# Substitutions in a nanobody against the XerC core-binding domain

The target was the core-binding domain of the tyrosine recombinase XerC from Mycobacterium bovis: MQAILDEFDEYLALQCGRSVHTRRAYLGDLRSLFAFLADRGSSLDALTLSVLRSWLAATAGAGAARTTLARRTSAVKAFTAWAV

The starting binder was a 125-residue nanobody: QVQLQESGGGLVQAGGSLRLSCAASGGTSNINLMGWFRQAPGKEREFVAASSKFTGSTYYADSVRGRFTISRDNAKNTVYLEMNSLKPEDTAVYYCAAAGVLLNIERFERGGDFWGQGTQVTVSS

Backbone model:
Amino acid sequence: MQAILDEFDEYLALQCGRSVHTRRAYLGDLRSLFAFLADRGSSLDALTLSVLRSWLAATAGAGAARTTLARRTSAVKAFTAWAV
Amino acid sequence: QVQLQESGGGLVQAGGSLRLSCAASGGTSNINLMGWFRQAPGKEREFVAASSKFTGSTYYADSVRGRFTISRDNAKNTVYLEMNSLKPEDTAVYYCAAAGVLLNIERFERGGDFWGQGTQVTVSS
């Protein structure tokens, strides 16, 4: 888990030029995603787009603010751009 | 582009051992799964083993479980396949493959995004 967070943080800083505040928020979002995977008995190696959509739906269903949902959507977009 | 270079193939007697290496270069920060496939003459390519950089998990085809061991040196971006108790049916061209984080293990077992040129392993009886 920490190794992928470190690699993604480096990507955000060096290739995307993102601020410290944005990077910390996106890393927090990824930690939530990884916890979501673990709670379902799954792992990063089993990740699918369906799981990503389910995580975003769970975020909305838990009453998260619109700005939190928008940020997590942006974090997923950045993550998928890096991960491809 | 990610480039993969295999080494370590050759001729070995049945019951023997062989170690394959695959080094990755060229923008490897997002590479998660790396592993091995093989193709015998006249047969379909089949999955052999995979190693996950970010989870540390290893995956094996049933036909090699217990005989083959995959390991990884992340500092060198290299995976190794230690093949023990080799059988004539292990004779094949062995290909290194790799994929980014979004290509999950079920999909990877059908093929990776990046491929090496292959290295011949021949097991004589």

Numbering is sequential along each chain and follows no antibody scheme. The site was a largely hydrophobic patch of helix and loop, including target I4, L44, L47, W82 and A83, with two acidic residues, E7 and D45. The binder's CDR3 laid V101 and L102 on this patch, CDR1 and CDR2 gathered polar side chains around target D45, and binder K53 formed a salt bridge with target E7.

All structures and binding changes described here are computational predictions, not experimental observations.

## V101L

The prediction for V101L was much weaker binding than the starting design. The CDR3 valine had nestled against target I4, L44, W82 and A83, with a backbone hydrogen bond to A83. Leucine is also hydrophobic but reaches farther, and the variant could not be placed reliably, which suggested little spare room.

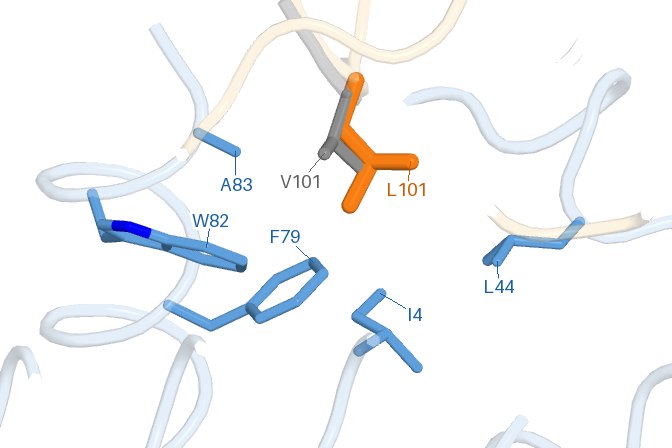
V101L beside target I4, L44, F79, W82 and A83, with the old side chain gray, the new one orange and target residues blue. Here and below, any dashes link polar atoms that lie close in one sampled model; the text goes by what most predictions agree on, which may be fewer bonds.

## L102Y

Swapping in L102Y made a far weaker predicted binder. The leucine, next along CDR3, had rested on target L47, T80 and A83, whereas tyrosine gave no dependable pose. A rigid ring with a polar tip probably fitted this mostly nonpolar surface poorly.

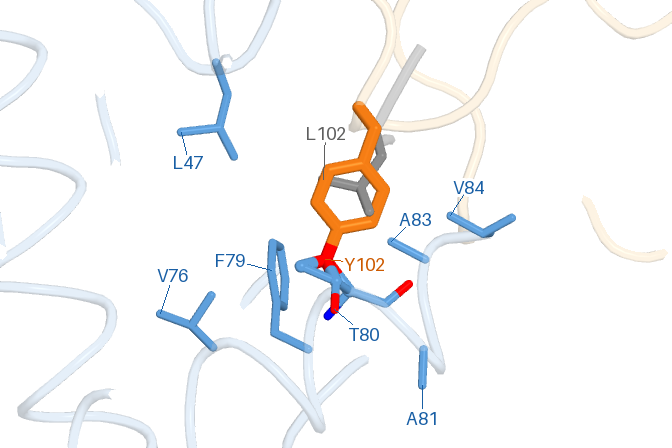
L102Y with nearby target residues, including L47, F79, T80 and A83.

## L102I

Predicted binding by the L102I variant trailed that of the running best, still the starting design. Isoleucine kept leucine's size and hydrophobicity, yet its placement against target L47, T80 and A83 was uncertain. Shape therefore seemed to matter, down to where the side chain branched.

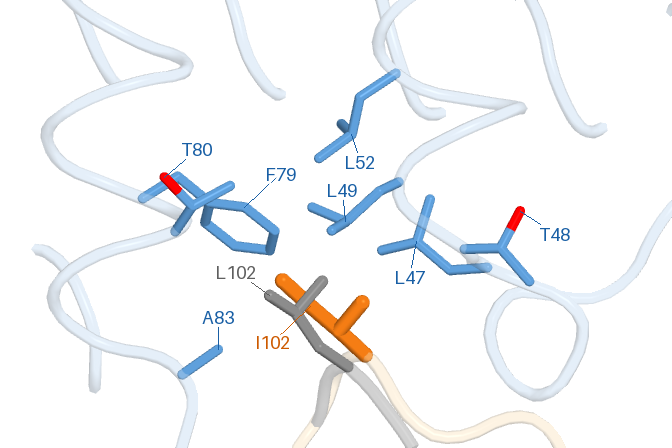
L102I among target L47, T48, L49, L52, F79, T80 and A83.

## S29R+L102K

Modelled binding under S29R+L102K was severely impaired. S29 in CDR1 had only grazed target E7 and W82, while L102 had sat on the hydrophobic patch. No convincing complex emerged. Burying a charged lysine was a plausible cause, although the arginine's share could not be separated.

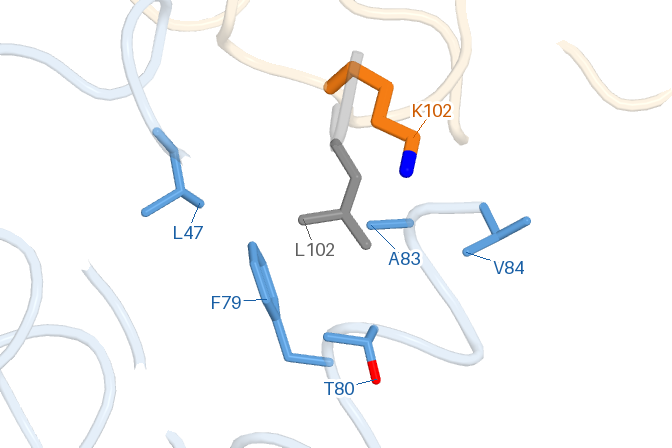
L102K, with the variant laid onto the earlier design's pose, near target L47, F79, T80, A83 and V84.

## S29Y+F54Y

For S29Y+F54Y, the prediction was essentially no change in binding, and the pair was not kept. Y29 leaned on target W82. In CDR2, Y54 retained phenylalanine's contacts with target A3, I4, E7 and L44, lost W82, and added a hydrogen bond to E7 and a backbone one to M1.

Binder N104 also reached target T48, but V101 lost its packing on target I4 and W82 and its backbone bond to A83. The gains and losses may have cancelled.

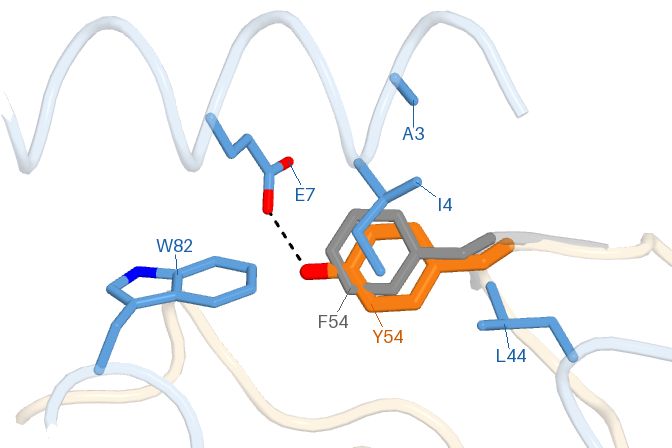
F54Y against target A3, I4, E7, L44 and W82.

## S29G+N104G

With S29G+N104G swapped in, the nanobody became a stronger predicted binder and the new running best. Position 29 stayed at the margin of the interface. N104 in CDR3 had touched target A46 and hydrogen-bonded to the L47 backbone, and glycine gave up both contacts.

Meanwhile, binder L102 gained target T48, L52 and F79, although V101 lost target W82. A smaller, more flexible residue at 104 may have let the leucine settle deeper, but this variant alone could not divide the credit between the glycines.

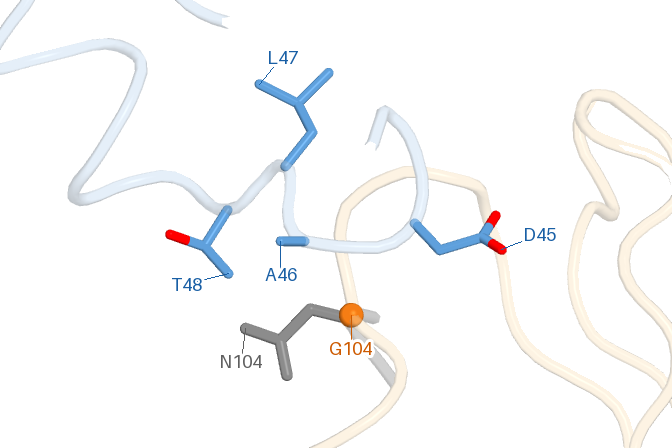
N104G beside target D45, A46, L47 and T48.

## S52R+G104L

Computed binding by the S52R+G104L variant fell far behind that of the running best. S52 in CDR2 had hydrogen-bonded to target D45, and G104 had skimmed target D45 and L47. Arginine can pair with aspartate, but no trustworthy pose formed. Either larger side chain could have crowded the already well-surrounded D45.

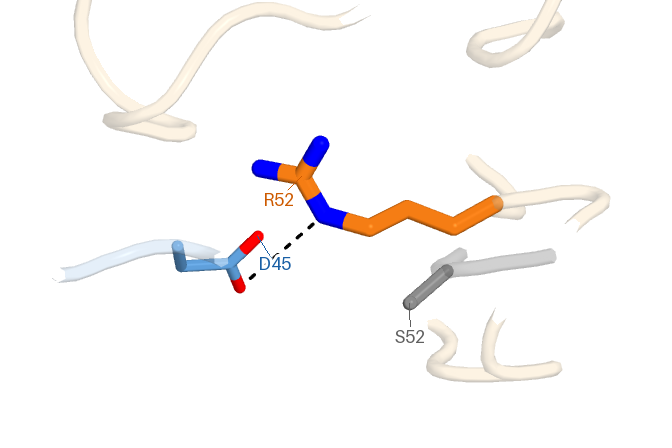
S52R next to target D45.

## G29V

Under G29V, predicted binding was impaired. Glycine had brushed target E7 and W82, while valine made no lasting contact. Farther away, binder V101 regained packing on target W82 but lost it on A83. The contacts did not clearly explain the decline, though a β-branched residue may have strained CDR1.

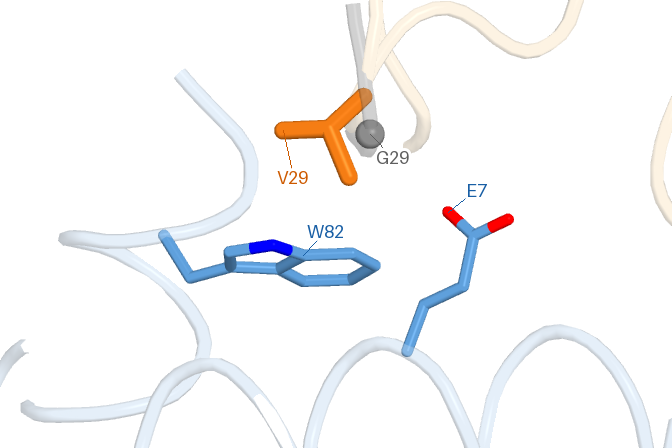
G29V near target E7 and W82.

## V101P

V101P was predicted to reduce binding sharply. In the running best, valine lay against target I4, F79 and A83 and shared a backbone hydrogen bond with A83. Proline lacks an amide hydrogen and restricts the backbone, either of which could explain why the complex became poorly defined.

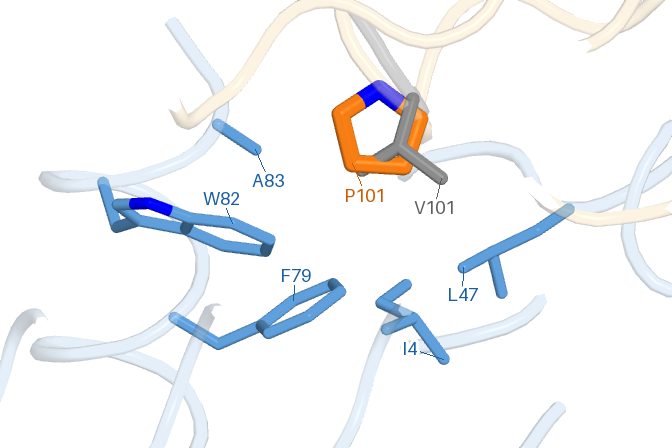
V101P among target I4, L47, F79, W82 and A83.

## N30F+L103P

Introducing N30F+L103P left a much weaker binder in the model. N30 in CDR1 had hydrogen-bonded to the backbone of target W82 and V84; phenylalanine, which cannot, lay against I4, E7 and W82. Position 103 in CDR3 made only glancing contact before and after.

The pose shifted, costing binder N32 its bond to target D45 and binder F54 its contacts with target A3 and E7. Lost polar anchoring, a stiffened CDR3 or both may have been responsible.

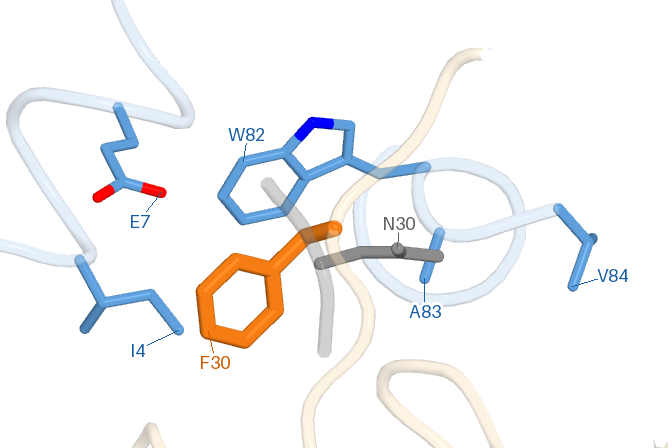
N30F with target I4, E7, W82, A83 and V84.

## S52N+I105L

Predicted binding by the S52N+I105L variant lagged far behind that of the running best. Both original residues had held target D45, S52 through a hydrogen bond and CDR3's I105 through packing and a backbone bond. The substitutions were chemically modest, yet the variant found no settled position, suggesting tight geometry at one or both sites.

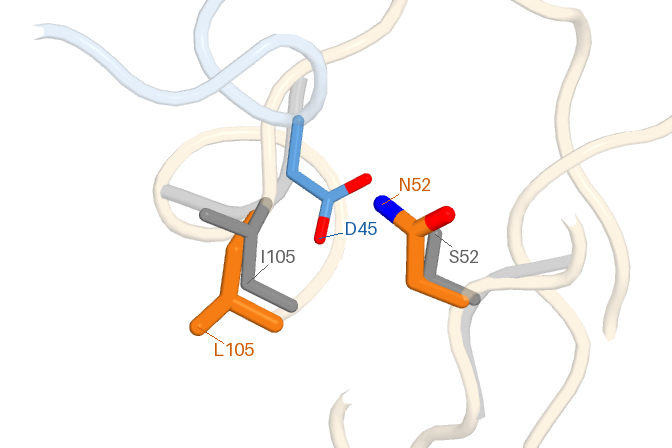
S52N+I105L around target D45, with the variant laid onto the earlier design's pose.

## G100F

Modelled binding under G100F improved, and it joined S29G and N104G in the running best. The CDR3 glycine had scarcely reached target A83, whereas phenylalanine packed against V84.

Binder V101 recovered target W82, and L102 gained contact with target V84 and a backbone hydrogen bond to A83. In exchange, N30 lost its bond to target V84, and V101 lost target F79. The ring seemed to extend the hydrophobic interface into unused space.

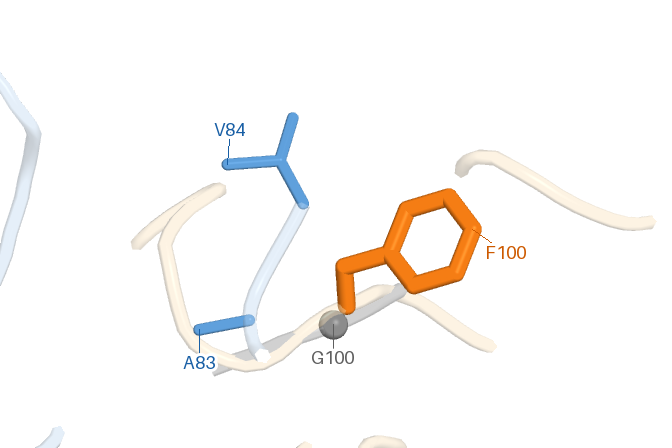
G100F beside target A83 and V84.

## G29S

The reversion G29S made no real difference to predicted binding, so glycine stayed. Serine turned a faint contact with target W82 into a hydrogen bond, and binder F54 also picked up W82, while L102 lost target F79. This hinted that N104G had supplied the earlier gain, although F100 was now present too.

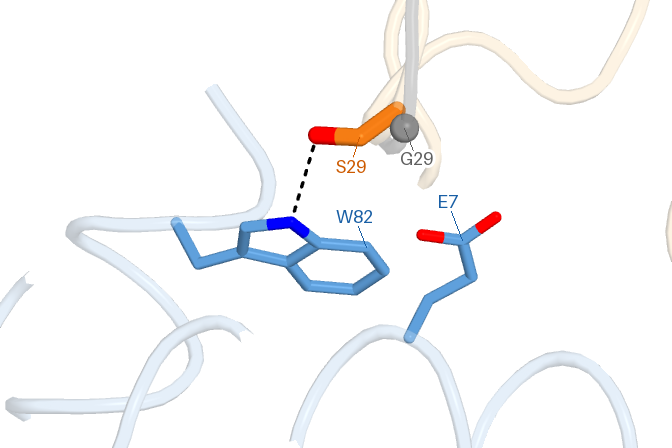
G29S near target E7 and W82.

## K53Y+G104R

Swapping in K53Y+G104R produced a far weaker predicted binder. By now K53 in CDR2 only grazed target E7, and G104 lay lightly over target D45, L47 and T48. The variant had no reliable binding mode. Both pairs that enlarged G104 fared badly, which was consistent with crowding, but neither isolated that position.

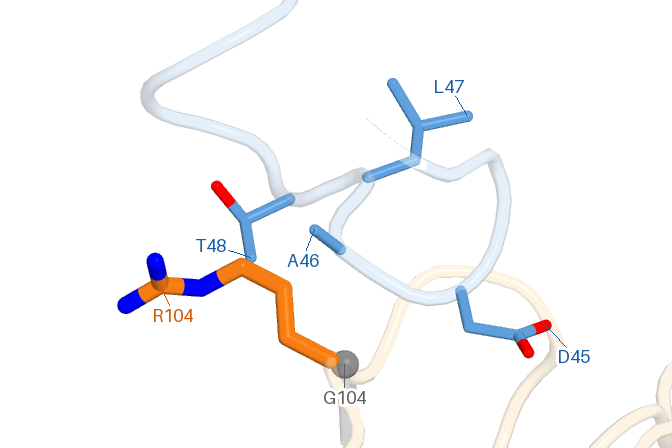
G104R, with the variant laid onto the earlier design's pose, beside target D45, A46, L47 and T48.

## N30D

Computed binding by the N30D variant fell far short of that of the running best. Asparagine had rested on target W82 and hydrogen-bonded to its backbone, and with aspartate the pose became uncertain. The two are nearly the same size, so the likely cause was the lost hydrogen-bond donor or the added negative charge.

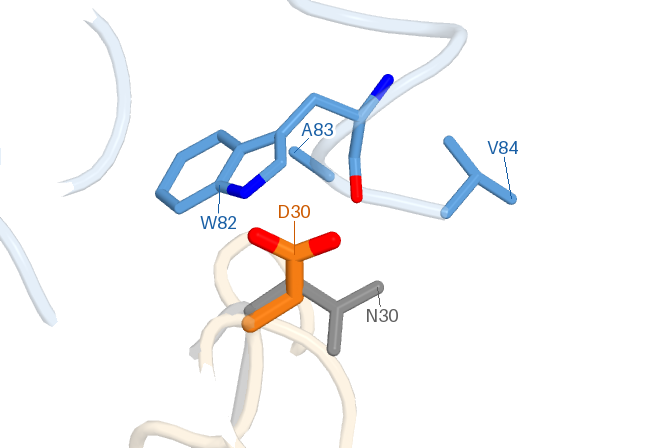
N30D with target W82, A83 and V84.

## S57A

Predicted binding under S57A was preserved, and the running best was unchanged. Serine and alanine at this CDR2 position both made only marginal contact with target D45, so the hydroxyl appeared dispensable.

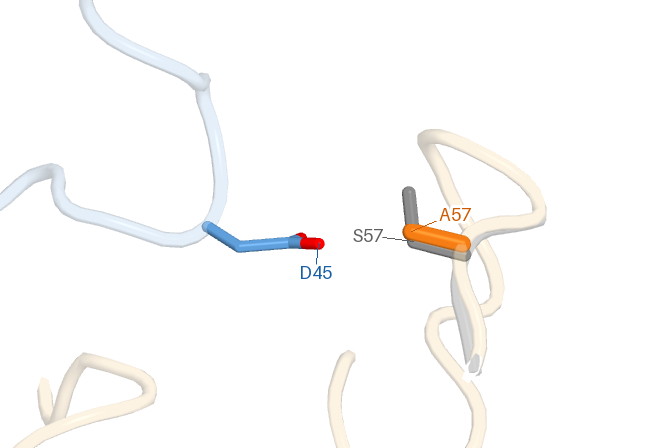
S57A near target D45.

## S29G+G100F+N104G

The best design overall carried S29G+G100F+N104G and was predicted to bind far better than the start, with moderate confidence in its modelled interface.

Its sequence was: QVQLQESGGGLVQAGGSLRLSCAASGGTGNINLMGWFRQAPGKEREFVAASSKFTGSTYYADSVRGRFTISRDNAKNTVYLEMNSLKPEDTAVYYCAAAFVLLGIERFERGGDFWGQGTQVTVSS

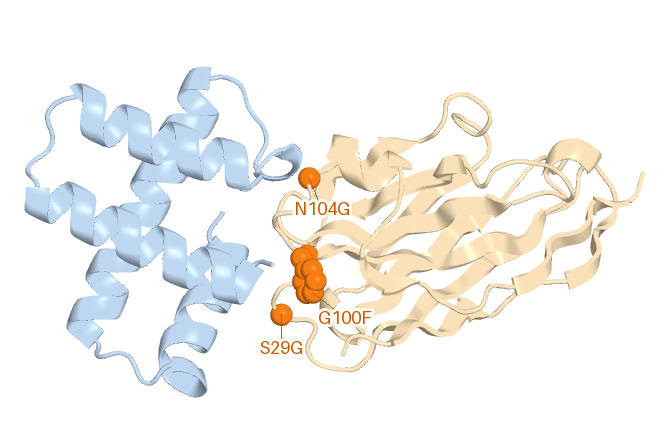
The final complex, with the target pale blue, the binder pale orange and the S29G+G100F+N104G positions as orange spheres.

## What this target wants from a binder

The predictions favored a closely fitted hydrophobic CDR3: an aromatic ring at 100 against target V84, valine at 101 against W82 and A83, and leucine at 102 reaching L47, L52, F79 and their neighbors. Every replacement tried at 101 or 102 lowered predicted binding, even the conservative ones. Glycine appeared to suit 104, perhaps by giving L102 room to settle.

Target D45 was the polar anchor, held by hydrogen bonds from binder N32, S52, T55 and Y59 and the I105 backbone. Binder F54 covered target A3, I4 and E7, and the neutral amide of N30 was favored beside the target W82 backbone.

The predictions argued against aspartate at binder position 30 and valine at 29, though 29 accepted glycine or serine and 57 accepted alanine. Paired substitutions also cautioned, less conclusively, against enlarging 52 or 104, reshaping 105 or putting proline at 103.